Edits to a minibinder against translation machinery-associated protein 16 homolog

The target was the translation machinery-associated protein 16 homolog of Dictyostelium discoideum.

Target sequence: MNKKDKKKAPQKVAKVLHPLSRKAKKLTLEGIRDIKKEKNANIRKKEQKPIKQLLDHFQEIVKKENKKIFTESEVSDIIDQFLKTKTPEEEIKQVTSRTNKLEFTKSQHNDEIKEFKNNGYSVPDLTNANYVRFLLNWDGDMKYITQQSLPLKKFKYIEQPKNEMETDSK

Starting minibinder sequence: SELERELRRLIDEKYRVLFGPLSDEAYEYYMKRIYEIRAIMDSEDFDEEMAREVIEMLRELLREMKEAQREYERELRRARGQ

A model of the two together, with the target as the first chain:
């Protein structure tokens, strides 16, 4: 009996019943979308706090500077500014009333500074004009950030030269 | 599904074209069009019929972008005396 039902079901004309396959695909797609949407929202909240803050900071700089390409020294300076902005003194003071949270925040900040100075910090490769232009036009949605659209590259701390030539006094 | 594969292929191809030679104005215009299309894909109403419409929109946009790249390449050659 089940094998005769299989013979009925695999009629190729019946299999070409696009209405049934389309309805089943539509229902499955809607179910998958709902699950992915909820899961992606939760992942986005957890993952995006550090990475989205980084990308937003870099985008602000790209928009402000109106440059097509950046040097490694300029990228290093942007990282230095980001690390200072990410943990301002006011946030550290606000955390001082929670000893365990304060120690974690200080340790995490110090680890990031060590990573930047010793090994480099992974940021958008703004030494490539394609990625600068992509970031300039980015709408802020992390879905558009992929290895193909905006790869990350490590940049080490580079000490910025002093602007002594702009000083008028002798 | 075959529909999801075609959408992914078209989106990947659009990024490859975006990283080719385009004027800044054309790049900004096409980026806005791509983000508008992505907003349709992210809507709660998105279904198989809308996916077919989005595929057609992406194919048309891709043709426009490639033509804009060819025009920009010709302008670059003229500016360099080639």
């Amino acid at each position: 009996m089940n094998k005769k039902d299989k013979k009925k079901a695999p009629q190729k004309v019946a299999k070409v019943l696009h209405p049934l396959s389309r309805k089943a695909k539509k229902l499955t797609l809607e179910g998958i979308r709902d699950i992915k949407k909820e899961k992606n929202a939760n992942i986005r909240k957890k993952e995006q706090k550090p990475i989205k803050q980084l990308l937003d900071h870099f985008q602000e700089i790209v928009k402000k500077e109106n440059k097509k390409i950046f040097t490694e020294s300029e990228v290093s300076d942007i990282i230095d500014q980001f690390l200072k902005t990410k943990t301002p003194e006011e946030e550290i003071k606000q955390v001082t009333s929670r000893t365990n949270k304060l120690e974690f925040t200080k340790s995490q900040h110090n680890d990031e500074i060590k990573e930047f100075k010793n090994n480099g910090y992974s940021v958008p490769d703004l030494t490539n004009a394609n990625y600068v232009r992509f970031l300039l036009n980015w709408d802020g949605d992390m879905k558009y950030i992929t290895q193909q659209s905006l790869p990350l590259k490590k940049f080490k701390y580079i000490e910025q030269p002093k602007n002594e030539m702009e000083t008028d006094s002798k | 599904s075959e529909l999801e594969r075609e959408l992914r292929r078209l989106i990947d191809e659009k990024y490859r074209v975006l990283f080719g030679p385009l004027s800044d104005e054309a790049y900004e215009y096409y980026m806005k069009r791509i983000y508008e299309i992505r907003a349709i894909m992210d809507s709660e109403d998105f279904d198989e019929e809308m996916a077919r419409e989005v595929i057609e929109m992406l194919r048309e946009l891709l043709r426009e972008m490639k033509e804009a790249q060819r025009e920009y390449e010709r302008e670059l050659r003229r500016a360099r005396g080639q």

All structures and changes in binding described here were predicted by computation, and none was measured.

Step 1 made R8Q in helix 1 and E73I in helix 3 of the starting design, the first template, and was disfavored by the calculation. The variant could not be placed reliably on the target. Neither original residue had a steady target contact, so the contacts did not explain this.

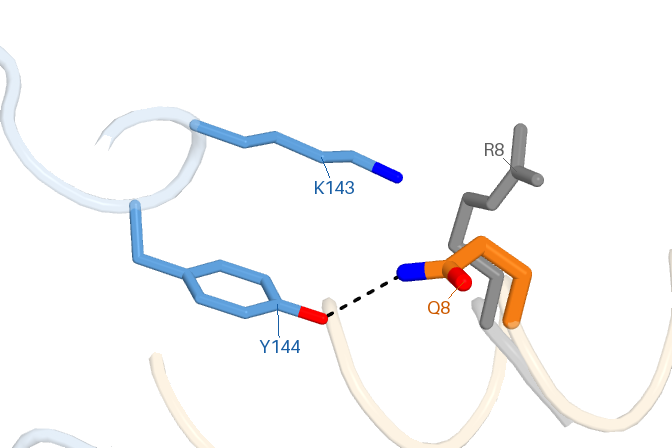
R8Q near target Lys143 and Tyr144, with the old side chain (gray) overlaid on the new (orange) and target residues in blue. Here and below, any dashes link polar atoms that lie close in one sampled model; the description keeps to bonds found in a majority of the models.

Step 2 combined R8Q with D24E and Y27F in helix 2, and the modelled interface improved. Gln8 grazed target Tyr144 and Thr146. Asp24 had formed salt bridges with target Lys68 and Arg133, whereas the longer Glu24 paired with Arg133 and lay against it. Phe27, lacking a hydroxyl, lost the hydrogen bond to the backbone of target Phe134 but stayed against Arg133 and Phe134, exchanging Asn137 for Asn130. As the binder shifted, its Arg38 gained a salt bridge to target Asp139 and its Leu22 lost a backbone hydrogen bond to target Arg133. No edit could be credited alone, and all three entered the template.

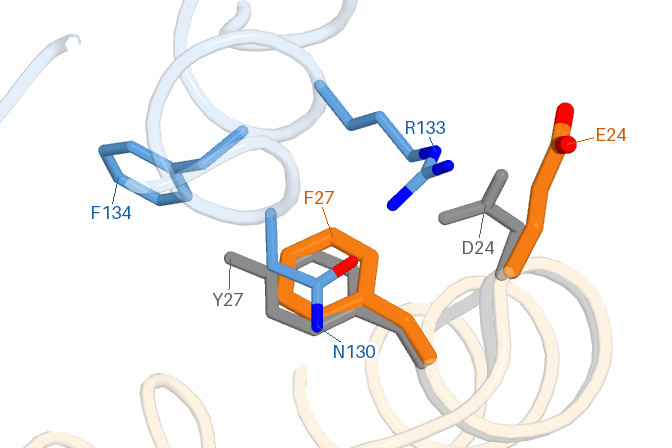
Y27F and D24E with target Asn130, Arg133 and Phe134.

In step 3, Y15F in helix 1 with R38L and A39E in helix 2 was predicted to weaken binding greatly. Tyr15 had rested on target Ser149, and Arg38 had paired with target Asp139 and Asp141, while Ala39 had no steady partner. No dependable pose emerged. Removing a positive charge and adding a negative one plausibly suited this acidic target loop poorly.

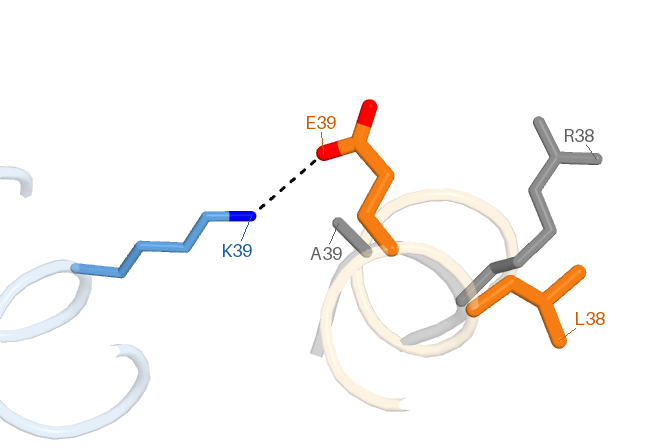
R38L and A39E with target Lys39.

Step 4 introduced I11M in helix 1, E44P in the loop after helix 2, and E73I, and was inferior by the score. Met11 touched target Tyr144 as Ile11 had, Pro44 brushed target Ser21, and Ile73 stayed out of contact. The binder moved, its Asp12 and Tyr15 leaving target Ser149 for Thr146 and Ile145, respectively. Proline restricts the backbone and may have contributed to that shift.

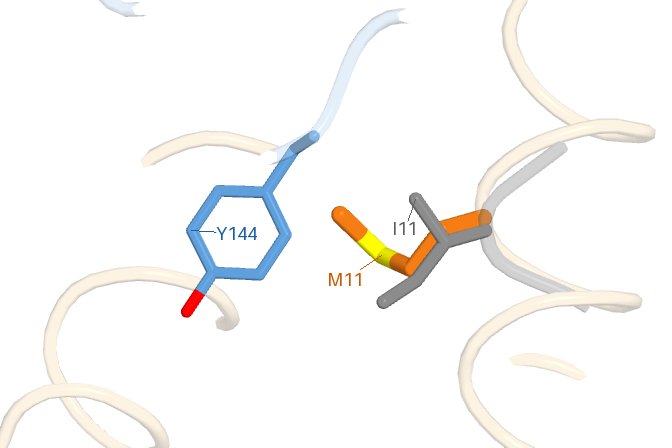
I11M beside target Tyr144.

With F27Q and M41H, both in helix 2, the step 5 variant was far less likely to bind, by the model, and had no well-defined position on the target. Phe27 had lain against target Asn130, Arg133 and Phe134, and Met41 against target Tyr144. More polar side chains probably made poorer partners for the two target rings.

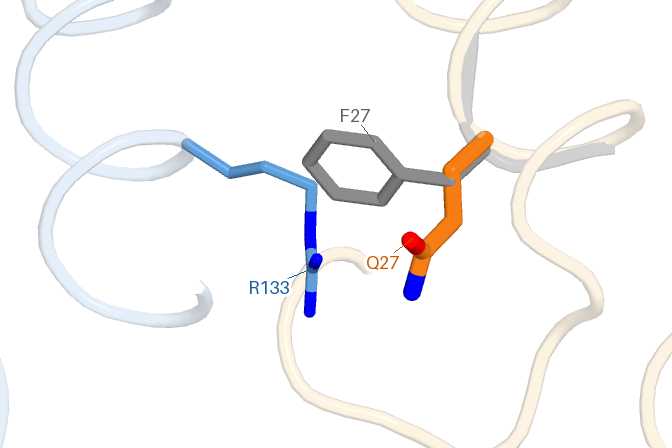
F27Q beside target Arg133.

Step 6 repeated F27Q alongside the loop edits D45Q and F46D, and the modelled interface deteriorated sharply, leaving no reliable pose. Of the replaced residues, only Phe27 had steadily touched the target. This pointed to the loss of its ring, although a charge in place of Phe46 might also have disturbed the binder's fold.

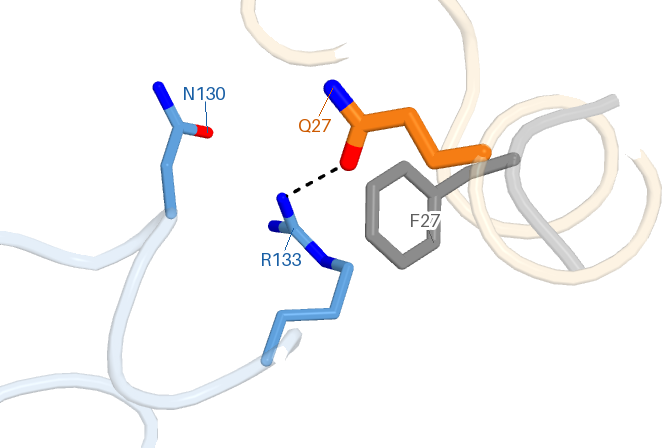
F27Q with target Asn130 and Arg133.

Step 7 paired L22S, in the loop after helix 1, with M41L and was strongly disfavored by the calculation. Leu22 had hydrogen-bonded to target Asn130 through its backbone, which serine could also do, yet the variant's placement was uncertain. The leucine side chain may have supported the loop, or branched Leu41 may have fitted target Tyr144 less well than flexible methionine.

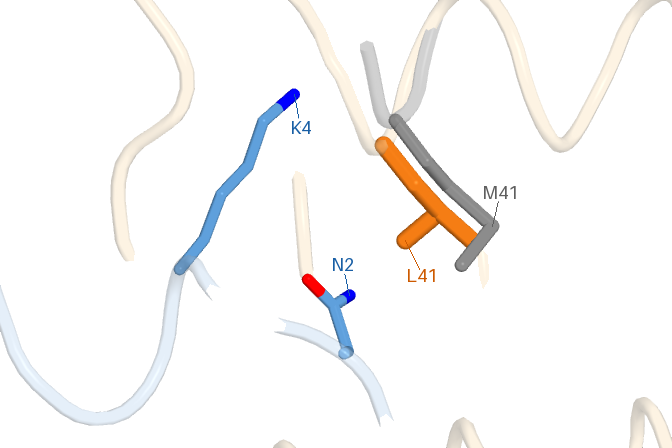
M41L with target Asn2 and Lys4.

Y15M, F27V and Y35K, tried in step 8, were far inferior by the score. They removed binder rings that had met target Ser149, the patch around Phe134, and Asp139, respectively, and no trustworthy complex resulted. Lost aromatic surface was a likely cause, though it could not be assigned to one position.

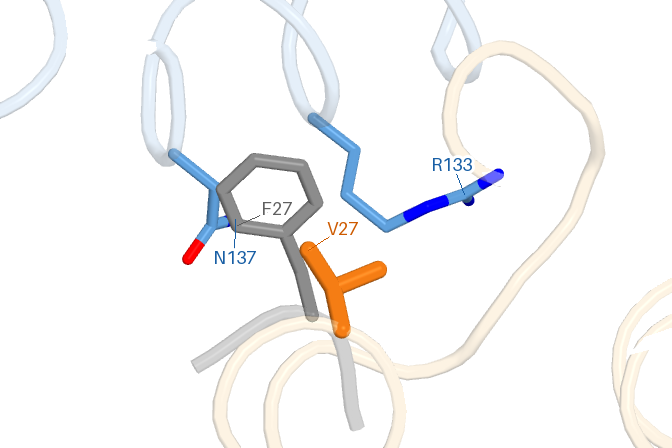
F27V with target Arg133 and Asn137.

Step 9 made the conservative edits Y15F, F27Y and R38K, which were predicted to weaken binding substantially. The pose was unresolved. Tyr27 had been compatible with a defined interface in the starting design, so suspicion fell more on the other edits. Lysine retains the charge of Arg38 but lacks its broad guanidinium group, which may have been needed to span target Asp139 and Asp141 while lying on Tyr144.

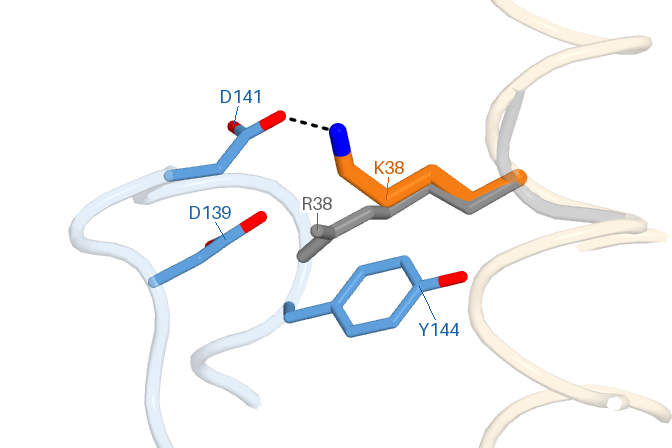
R38K with target Asp139, Asp141 and Tyr144.

In step 10, Y15F and R38L were joined by F46Y, and the design was much less likely to bind, by the model. Again it found no secure placement. Phe46 had made no steady target contact, leaving the loss of the Arg38 salt bridges as a plausible cause, although every edit of Arg38 had come with Y15F.

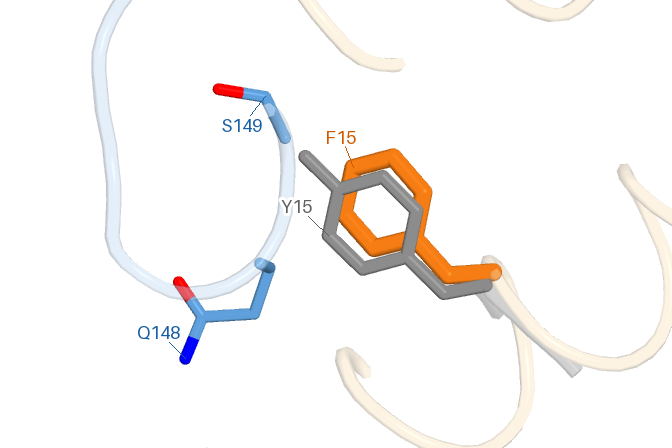
Y15F with target Gln148 and Ser149.

Step 11 applied Q8S, E24Y and E44Y, and the calculation disfavored them heavily, returning no credible pose. Gln8 had touched the target only lightly and Glu44 had no steady contact, but Glu24 had formed a salt bridge with target Arg133. A bulky, neutral tyrosine could not supply that pairing, which may have accounted for the result.

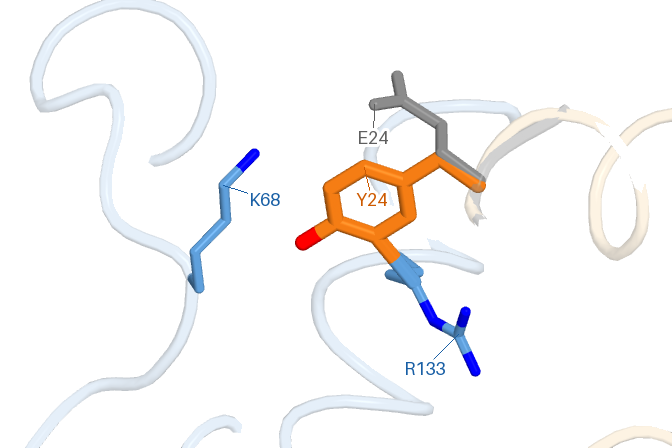
E24Y with target Lys68 and Arg133.

Step 12 placed one edit in each helix, K14M, E28D and M50K, and was predicted to strengthen binding. Glu28 had lacked a steady partner, whereas the shorter Asp28 formed a salt bridge with target Arg133. Binder Gln8 also settled against target Thr146, and binder Tyr15 against target Ile145. Met14 and Lys50 stayed off the interface, so the new bridge was the simplest explanation, though it was not tested alone. All three edits joined the template.

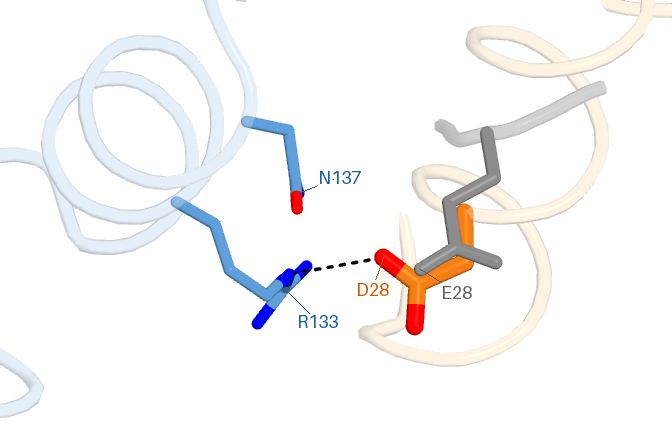
E28D with target Arg133 and Asn137.

After I11R and the helix 2 edit Y30F in step 13, the modelled interface deteriorated. Arg11 still lay against target Tyr144, and position 30 remained out of contact. However, the binder lost the packing just gained by Gln8 and Tyr15, along with that of Glu24 on target Arg133. A charged residue may have suited the site beside target Tyr144 less well than a hydrophobic one.

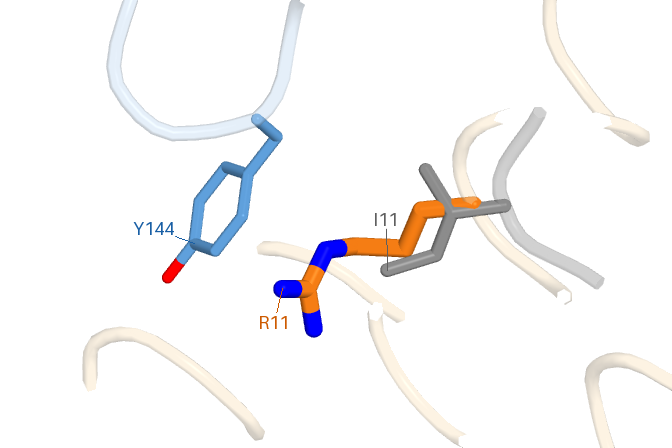
I11R beside target Tyr144.

The step 14 variant carried V17S, Y35M and L58K, in helices 1, 2 and 3, and was markedly inferior by the score. Its docking was indeterminate. Only Tyr35 had engaged the target, hydrogen-bonding to the backbone of Asn137 and Asp139 and resting on the latter. Losing its ring may have mattered, as may an effect of the other edits on the binder's helices.

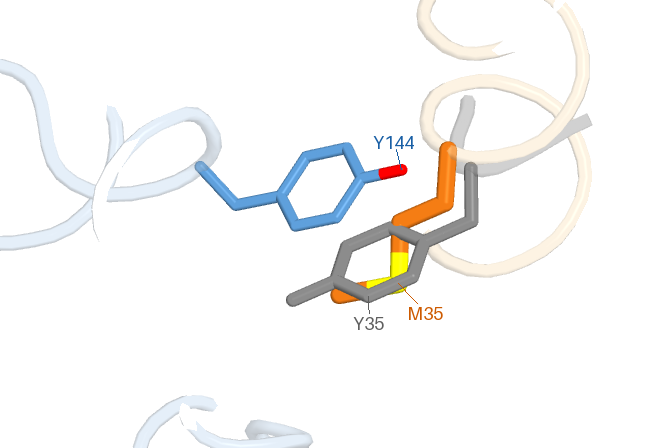
Y35M with target Tyr144.

Step 15 tested Q8K, Y15F and Y35H, and predicted binding was essentially unchanged, so the template was retained. Lys8 traded contact with target Thr146 for a hydrogen bond to Gln148, and also paired with the binder's own Glu48. Phe15 kept target Phe134 and Ser149 and exchanged Ile145 for Leu150, while His35 made no steady target contact. Both tyrosine hydroxyls were thus dispensable in this combination, which strengthened the case that the Arg38 edits had driven the declines in steps 3, 9 and 10.

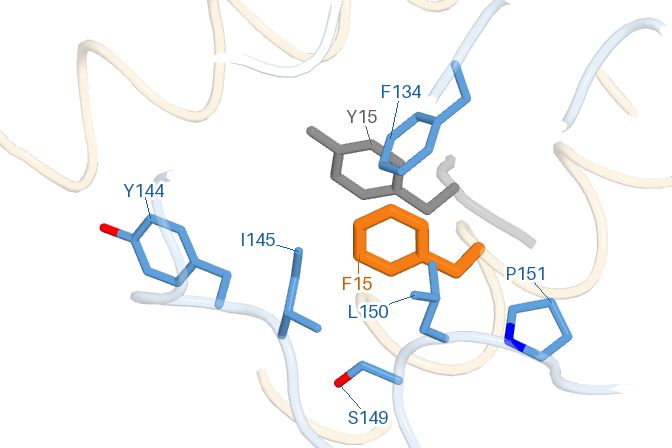
Y15F with target Phe134, Tyr144, Ile145, Ser149, Leu150 and Pro151.

In step 16, D12R in helix 1 with I34T and Y35H in helix 2 left the design less likely to bind, by the model. Asp12 had hydrogen-bonded to target Thr146, whereas Arg12 only leaned on target Gln148 and Ser149. Neither Thr34 nor His35 held a target contact. Because Y35H had been tolerated in step 15, the lost Asp12 bond or an indirect effect of Thr34 seemed the likelier cause.

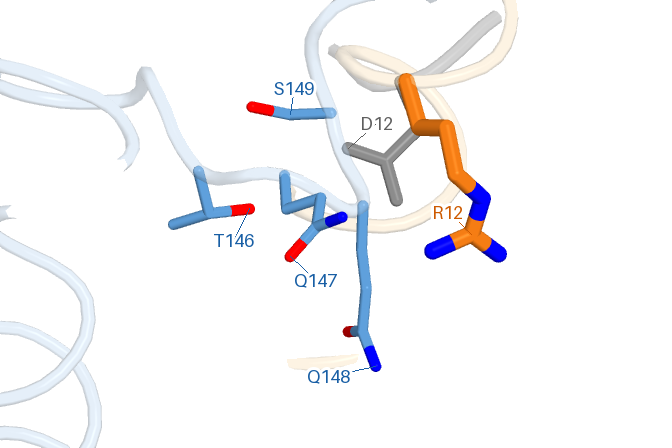
D12R with target Thr146, Gln147, Gln148 and Ser149.

Step 17 brought together I11M and L58K, which proved superior by the score and were kept. Met11 preserved the contact with target Tyr144, Lys58 stayed off the interface, and binder Met31 gained a contact with target Asn137. These modest differences did not clearly explain the gain. They came without loss of the interface, suggesting that the declines in steps 4 and 14 had depended on the accompanying edits.

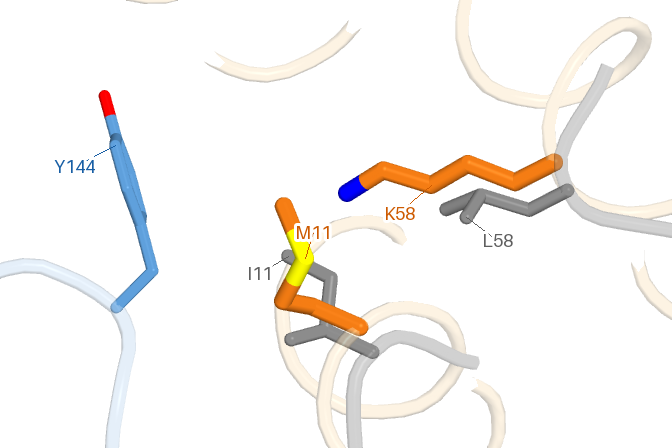
I11M and L58K, shown with target Tyr144.

The step 17 design was the best overall and was far more likely to bind than the start, by the model. It carried R8Q, I11M, K14M, D24E, Y27F, E28D, M50K and L58K, and its interface was predicted with confidence.

Final sequence: SELERELQRLMDEMYRVLFGPLSEEAFDYYMKRIYEIRAIMDSEDFDEEKAREVIEMKRELLREMKEAQREYERELRRARGQ

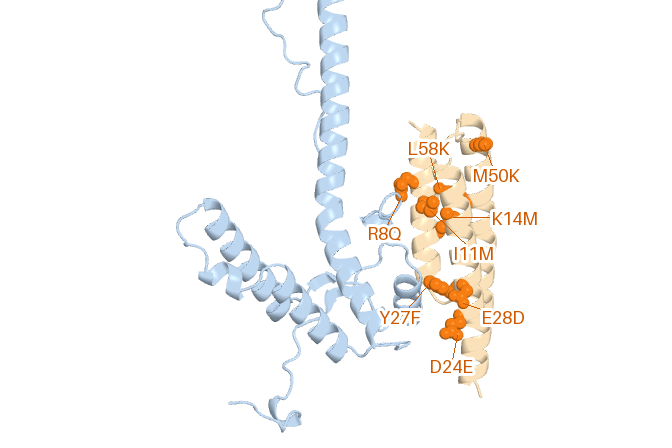
The final complex, with the target pale blue, the binder pale orange and side chains that differ from the start as orange spheres.

Overall, the predictions favored nonpolar contact around two target rings, flanked by complementary charges. Aromatic binder residues at 15, 19 and 27, together with Met31, covered target Phe134, while binder Met11 and Met41 met target Tyr144. Acidic binder residues at 24 and 28 paired with target Arg133, the former also reaching Lys68, and binder Arg38 and Asp42 paired with target Asp139 and Lys143, respectively. Hydrogen bonds from binder Gln8, Asp12, Arg16 and Tyr35, and from the backbone at 19, 20 and 22, completed the interface. The predictions disfavored combinations that removed the ring at 27 or the acid at 24, replaced Arg38 even with lysine, replaced Met41, put a nonaromatic residue at 35, or put arginine at 11 or 12. Each of these preferences was inferred from edits made in groups.